Mutating a minibinder against a Pleosporineae pectate lyase

The target is a pectate lyase from Pleosporineae.

Target sequence: MKASIIASTLALASSALAYPGAAPPTPLFTIQLANDISGANAIRSVPANGIANTFINVFANTVLVKGGVIMATSLQNVAPGGTNINCVVNKADGTFVGNVNNQKTFLDLDGIEGRAVEVDASAFTIKCNPQ

Starting minibinder: QLSEEEFIEFFKEAIKISKNEEQKEDIIRMAEQFLQTGNVKDMKKNLIHLKIRFGKTNKELKKFFEEFLKEI

This is the structural model for those sequences.
């Protein structure tokens, strides 16, 4: 007695021709914002589409938000790899804070050497672009 | 000034002292950034934050980080 074999037609490869007008998928950049003083942190992804996003919007509804404010010490790319992406972090007034990318994965948000200090990062922005 | 080999030995020992996967993952990310960039200042900033992050739950790791920070 032989077992019934379900014959499945497997399409081993479907080649889709690339069309000149097709937009590539927007890659994602996955970041952890941490407050190492309080112990709070959260992980979010932002699209590498050249649009600036505030930290309060990116990390909305996370444990980092206390009374409408985000206090933080550091930002980190926790999924380095894939498409090369650079992200610029600015203060609300446009002052450059620093960058994170696939190689430089850690950013100290306070800029103070020798210690980790909480800053109000609620209105900081992150803007990511493919490199 | 420490050699790249001395930094690698530091990272290896830090991983051995780690108590959980979160600690190991953060040390590995710090090591990967350093090996790709060679930036001692950025690695030092990362290390200071991890000392605080893990110091409450891993006193051996905290002490090991404190001693290494004196060298860099």
């Amino acid at each position: 007695m032989k077992a019934s074999i379900i014959a499945s037609t497997l399409a081993l490869a479907s080649s889709a021709l690339a069309y000149p007008g097709a937009a590539p998928p927007t890659p994602l950049f996955t970041i952890q914002l941490a407050n190492d003083i309080s112990g709070a942190n959260a992980i979010r992804s932002v699209p590498a589409n050249g649009i600036a996003n505030t930290f309060i919007n990116v990390f909305a509804n996370t444990v980092l938000v206390k009374g409408g404010v985000i206090m933080a010490t550091s930002l980190q790319n926790v999924a380095p790899g894939g498409t090369n992406i650079n992200c610029v972090v600015n203060k609300a007034d446009g002052t450059f804070v620093g960058n994170v990318n696939n190689q430089k994965t850690f950013l100290d948000l306070d800029g103070i050497e020798g210690r980790a200090v909480e800053v109000d990062a609620s209105a900081f922005t992150i803007k990511c672009n493919p490199q | 000034q420490l050699s790249e080999e001395e930094f690698i030995e530091f990272f290896k020992e830090a991983i051995k002292i780690s108590k959980n996967e979160e600690q190991k993952e953060d040390i590995i990310r710090m090591a990967e950034q350093f090996l790709q960039t060679g930036n001692v200042k950025d690695m030092k900033k990362n290390l200071i934050h991890l000392k605080i992050r893990f110091g409450k739950t891993n006193k051996e790791l905290k002490k090991f980080f404190e001693e290494f920070l004196k060298e860099i």

All structures and effects on binding described here are computed estimates that have not been tested by experiment.

1. R29I and K41E, made on the starting design as the first template, send computed binding sharply down. In helix 2 of the template, R29 rests against target V78, and in helix 3, K41 forms a salt bridge with target E113. The variant has no reliable pose. Isoleucine is a reasonable neighbor for valine, whereas E41 would face another acid, so repulsion is a plausible cause.

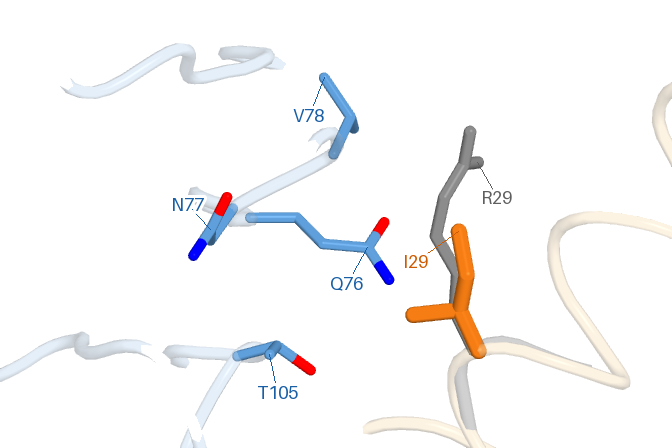
R29I overlaid on the template pose near target V78 and T105, with the old side chain gray, the new one orange and target residues blue. These views use one predicted model apiece and draw its polar contacts as dashes; the text goes by what most predictions agree on, which may be fewer bonds.

2. With I52T and R53N, both in helix 3, predicted binding is far weaker. I52 lies against target D36 and A116, while R53 makes a salt bridge with that aspartate and a hydrogen bond to target S74. No dependable pose emerges. Threonine offers less nonpolar surface, and asparagine lacks arginine's reach and charge, so either could contribute.

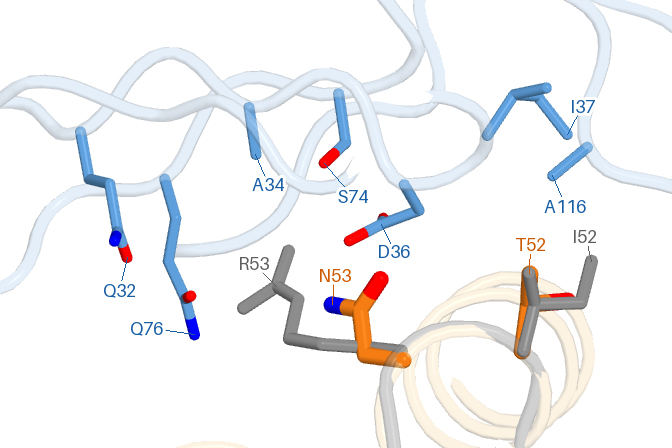
I52T and R53N overlaid on the template pose, near target D36, S74 and A116.

3. D26K plus R29P is expected to be a much weaker binder. In the template's helix 2, D26 only grazes target Q76 and R29 contacts target V78. The variant cannot be placed with confidence. Proline lacks the backbone NH that a helix uses for hydrogen bonding, so it may distort this stretch, although the lysine's effect is not separated out.

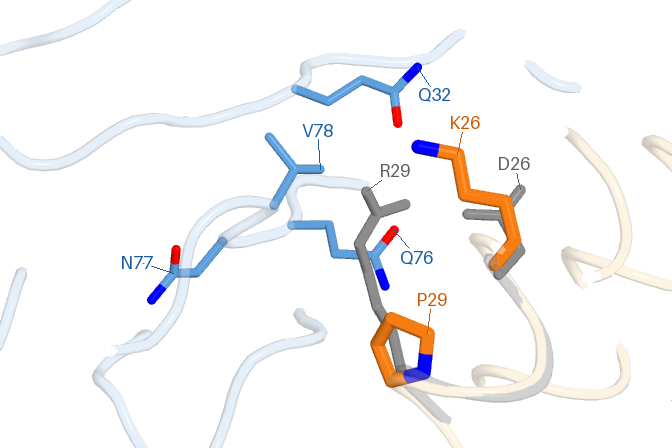
D26K and R29P overlaid on the template pose, near target Q76 and V78.

4. I48T and H49V make the modelled interaction much weaker. Binder I48 touches target G114 and R115. Its helix 3 neighbor H49 hydrogen bonds to target D36 and D108 while nestling against T73, S74, F106 and A116. The new pose is uncertain, but valine can neither make those side-chain hydrogen bonds nor fill the space as a ring does, making it the likelier cause.

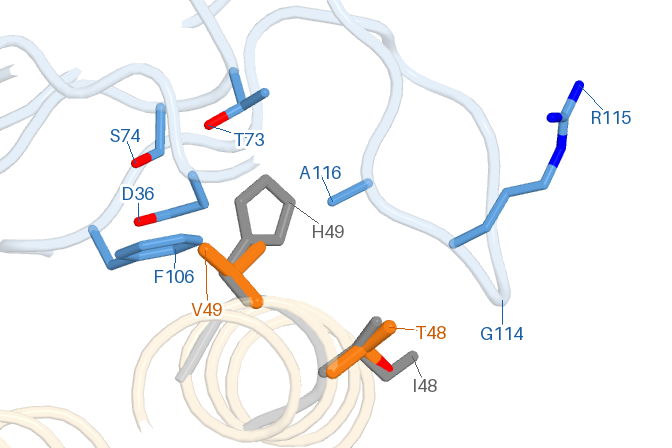
I48T and H49V overlaid on the template pose, near target D36, F106 and R115.

5. The T37S and K41S variant ranks far lower. T37 in helix 2 had leaned on target Q103, and K41 had paired with target E113. Neither serine keeps a consistent contact with the target. Removing a methyl group at one site and a long, charged side chain at the other probably leaves both too short to be useful.

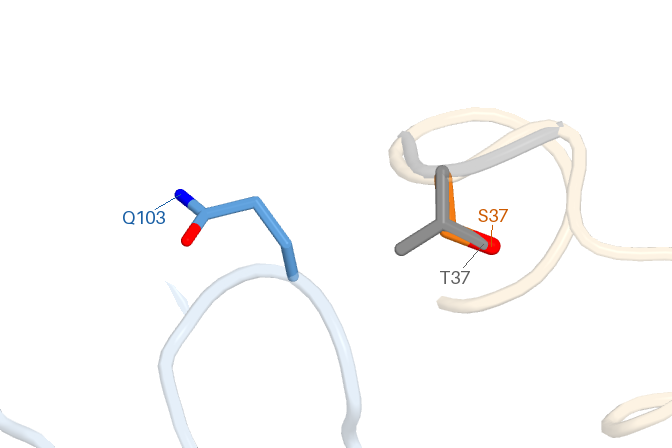
T37S near target Q103, with the old binder overlaid on the new pose.

6. For Q36E with I52E, computed binding drops steeply. Binder Q36 in helix 2 normally contacts target Q103, and I52 covers target D36 and A116. The variant finds no convincing pose. A glutamate at 52 would put negative charge beside an aspartate in place of nonpolar contact, which may explain the loss.

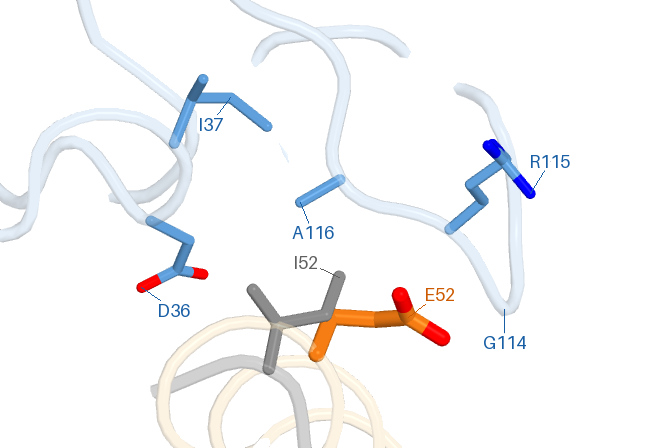
I52E near target D36, R115 and A116.

7. K41H and H49R give much weaker predicted binding. H41 hardly reaches target E113, the lysine's former partner. R49 forms a salt bridge with target D36 and still touches F106, but loses the histidine's contacts with T73, S74, D108 and A116. The binder shifts, and its Q33 trades target K104 and the T105 and F106 backbone for Q76, N77 and P80. One new salt bridge apparently does not make up for the lost fit.

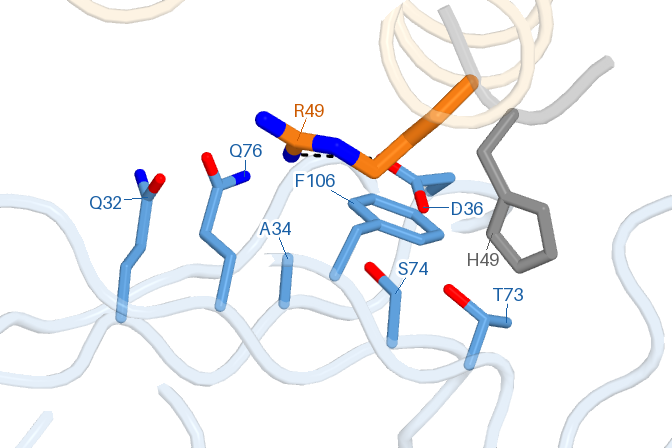
H49R near target D36, S74 and F106.

8. Combining K41P with H49E yields a variant expected to bind far more weakly. It has no trustworthy pose, and both mutations offer possible reasons. Proline removes the salt bridge to target E113 and restricts the backbone near the start of helix 3. Glutamate brings an acid to where histidine had hydrogen bonded with target D36 and D108.

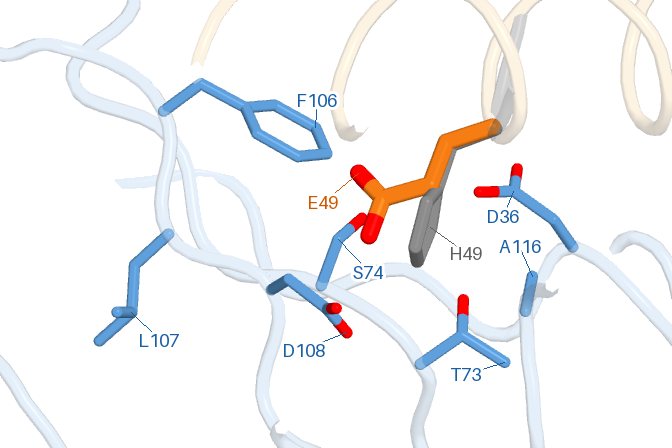
H49E overlaid on the template pose, near target D36, F106 and D108.

9. With R29I and Q33N, computed binding goes up. I29 keeps the arginine's contact with target V78, now as a nonpolar pair. Q33 had touched target K104 and hydrogen bonded to T105 and F106; the shorter N33 bonds to the target's N77 backbone and touches P80 and T105. The pose shifts, letting binder D26 bond to target Q32, binder N39 bond to the target's Q103 backbone and binder Q36 touch target P80. Some helix 3 contacts are lost, including the hydrogen bond from H49 to target D108. The new seating may explain the gain, and both mutations enter the template.

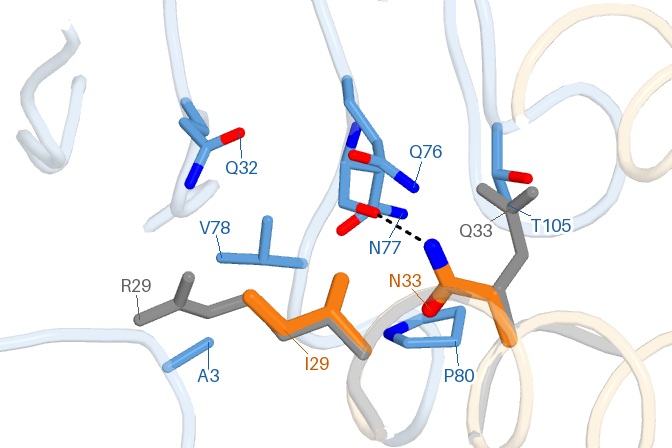
R29I and Q33N near target N77, V78 and P80, with the old binder overlaid on the new pose.

10. I29D with R53K ranks far below the new template, and its placement is unreliable. Aspartate would put a charge against target V78, where isoleucine made a nonpolar contact. Lysine retains the charge of R53, which touches target G39 and pairs with D36, but lacks its broad, flat hydrogen-bonding group. Either mutation could be responsible.

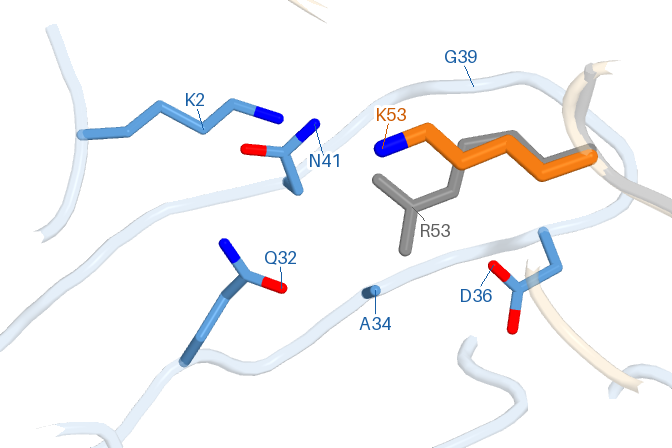
R53K overlaid on the template pose, near target D36 and G39.

11. The modelled interaction gets weaker with N46H and I52A. In helix 3, H46 preserves the asparagine's hydrogen bond to target Q76 and its contact with F106. A52, however, only brushes target D36 and A116, whereas isoleucine sat against R115 and A116. Binder I48 and R53 pick up contacts with target R115 and the D36 backbone, respectively, but the lost bulk at 52 probably outweighs them.

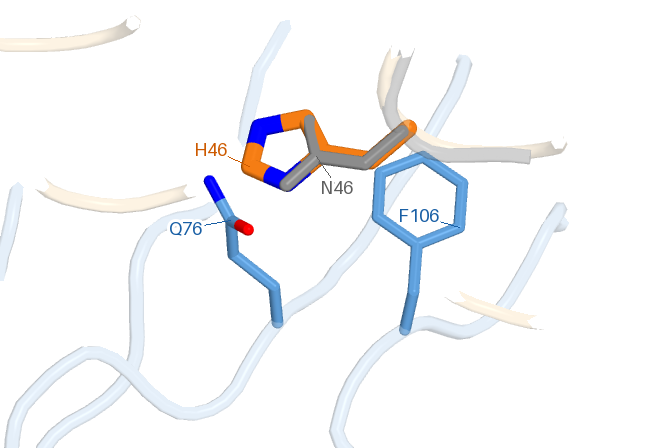
N46H near target Q76 and F106.

12. K45S and I52V bring a large fall in computed binding. K45 in helix 3 had rested on target F106, despite the like charge of target K104 nearby. The binder now moves: S45 touches target G82, V52 leaves target R115 and A116 for V78 and A79, and N33 loses target P80. The lysine's packing may matter more than its repulsion, though the two mutations are not separated.

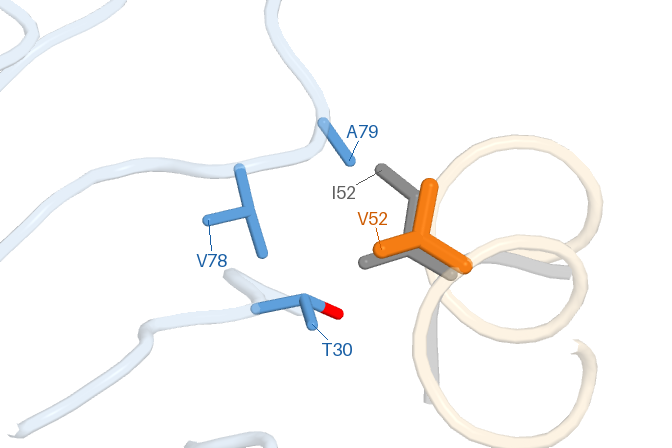
I52V near target V78 and A79, with the old binder overlaid on the new pose.

13. After E22R and R53Y, predicted binding is much weaker. E22 in helix 2 makes only glancing contact with target G39 and N41, while R53 holds the salt bridge to target D36. No clear pose is found. Tyrosine is bulky and uncharged, so losing that ion pair is a reasonable suspect.

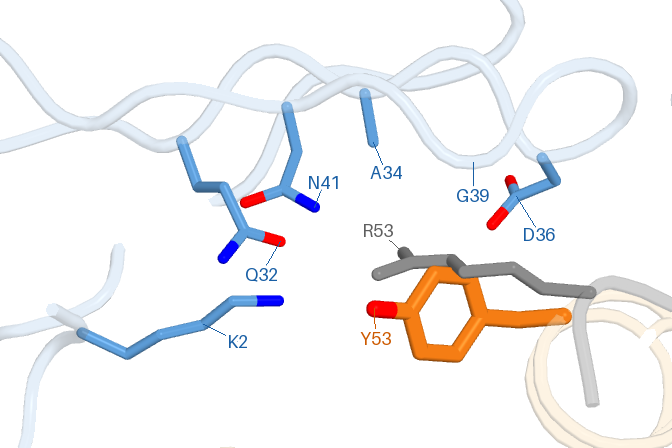
R53Y overlaid on the template pose, near target D36, G39 and N41.

14. I52L with R53N is expected to be a far weaker binder, again without a settled pose. Leucine keeps the size and nonpolar character that isoleucine presents to target R115 and A116, though it branches differently. Asparagine cannot form the salt bridge to target D36. As in variant 2, that seems the more disruptive mutation.

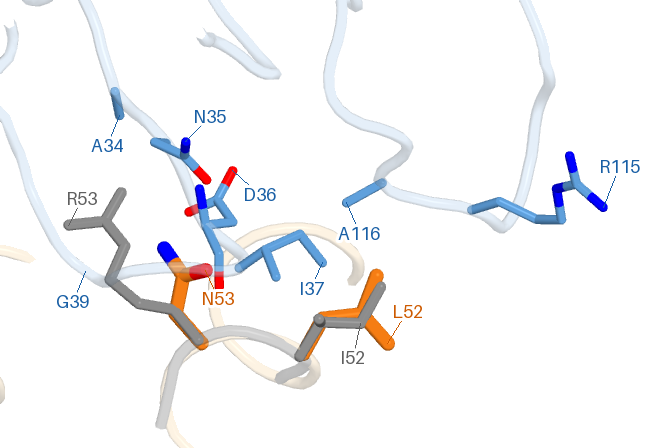
I52L and R53N overlaid on the template pose, near target D36, R115 and A116.

15. With E5K and D26Q, the modelled interaction gets stronger. Position 5 in helix 1 has no lasting target contact before or after, and Q26 hydrogen bonds to target Q32 just as the aspartate did. The contacts therefore do not explain the gain. Both mutations make the binder less negative, and glutamine generally suits a helix better than aspartate, but these are only possible reasons. The template takes on both.

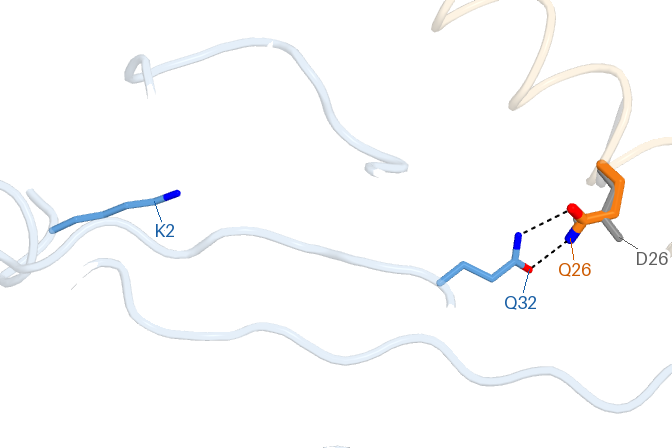
D26Q near target K2 and Q32.

16. Q26N and N33K leave computed binding about the same. N26 retains the hydrogen bond to target Q32. K33 exchanges the asparagine's bond to the target's N77 backbone for one to the A79 backbone, while touching N77, V78 and T105. A few contacts appear elsewhere, including binder K56 with the target's I37 backbone, and binder Q36 loses target P80. These exchanges seem to balance, and the template is kept.

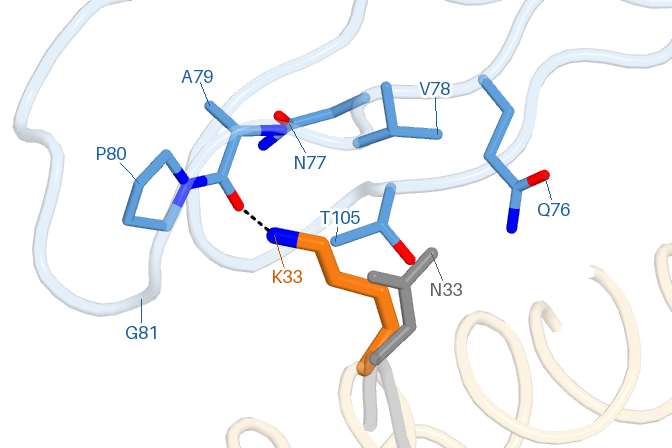
N33K near target N77, V78, A79 and T105.

17. The D42E and N46L variant ranks much lower. D42 in helix 3 touches target K104 and F106 and hydrogen bonds to the backbone of both T105 and F106. The longer E42 keeps only the K104 contact and the F106 backbone bond. L46 lies against target Q76 and F106 but cannot make the asparagine's hydrogen bond to Q76. Precise polar geometry appears to matter here, even when charge or size is conserved.

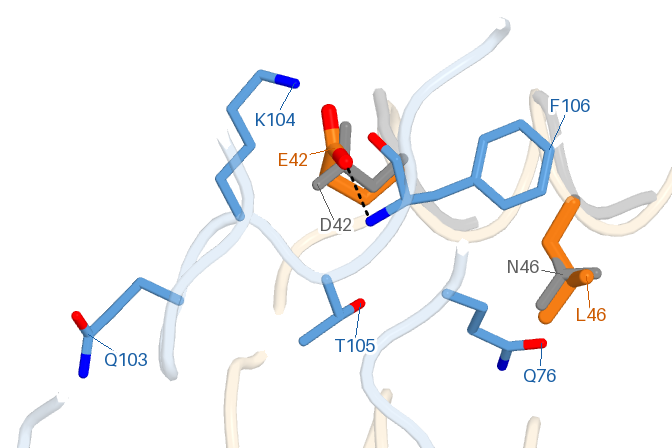
D42E and N46L near target Q76, K104, T105 and F106.

18. I48D with I52V produces essentially no change in predicted binding. D48 touches target G114 as isoleucine did. V52 keeps target A116 and contacts D36 instead of R115, while binder H49 gains target S74. Position 48 thus seems permissive, and valine can serve at 52 in this context, pointing suspicion toward K45S in variant 12. Neither mutation is carried forward.

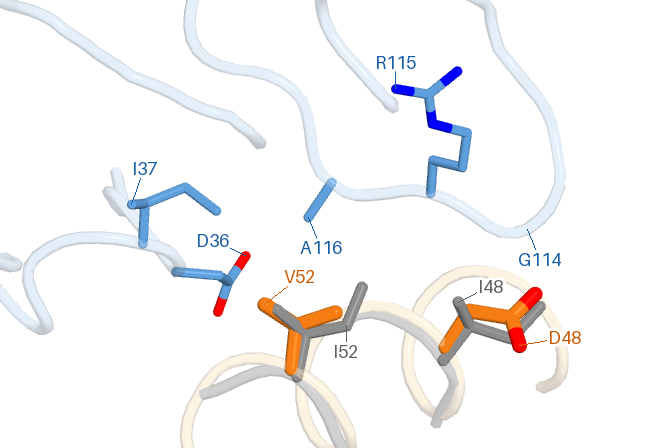
I48D and I52V near target D36, G114 and A116.

19. For N33R and H49L, computed binding goes far down, and the pose becomes uncertain. N33 had bonded to the target's N77 backbone. H49 had bonded to target D36 and the R115 backbone while fitting against T73, F106, D108 and A116. Since a long basic residue is tolerated at 33 in variant 16, the likelier problem is leucine's inability to replace the histidine's polar contacts.

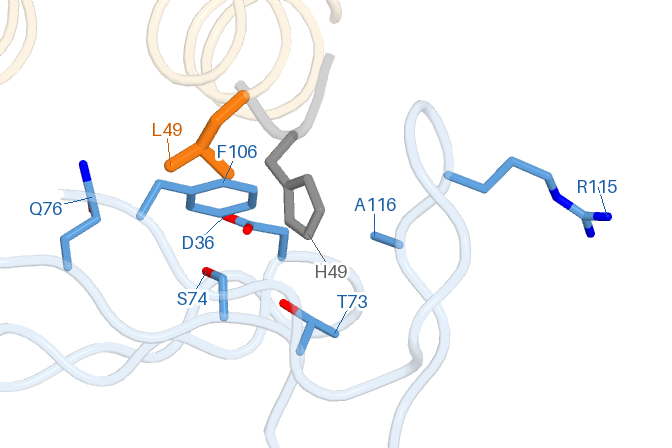
H49L near target D36, F106, R115 and A116.

The best design overall is variant 15, which carries E5K, D26Q, R29I and Q33N. It ranks higher than the starting design and has a confidently predicted interface.

Final sequence: QLSEKEFIEFFKEAIKISKNEEQKEQIIIMAENFLQTGNVKDMKKNLIHLKIRFGKTNKELKKFFEEFLKEI

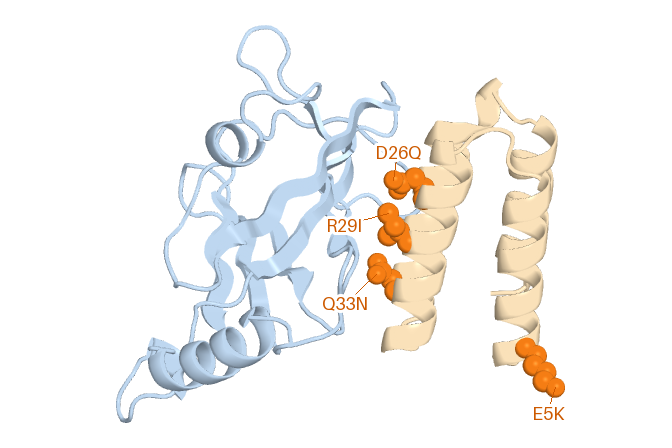
The final complex, with the target pale blue, the binder pale orange and side chains that differ from the start as orange spheres.

Against this target, the predictions favor a binder anchored by helix 3. Keep H49 in the site bounded by target D36, F106 and D108, and R53 paired with target D36. Every variant replacing either ranks far lower, although each also carries a second mutation. Position 52 suits a branched nonpolar residue, isoleucine or valine, against target A116. Around target F106, the models favor a short D42 for backbone hydrogen bonds, a long K45 for packing and a residue at 46 that can hydrogen bond to target Q76. Position 48 is more forgiving.

On helix 2, the favored combination is nonpolar I29 against target V78, an amide at 26 bonding to target Q32, and asparagine or lysine at 33 reaching the target backbone at N77 or A79. Binder T37 and N39 both meet target Q103. K41 is worth keeping, since every variant replacing it ranks far lower, though its salt bridge is absent from the final model. The predictions argue against prolines in these helices, acids at 29, 49 or 52, alanine at 52, and swapping hydrogen-bonding side chains at 46 or 49 for purely nonpolar ones.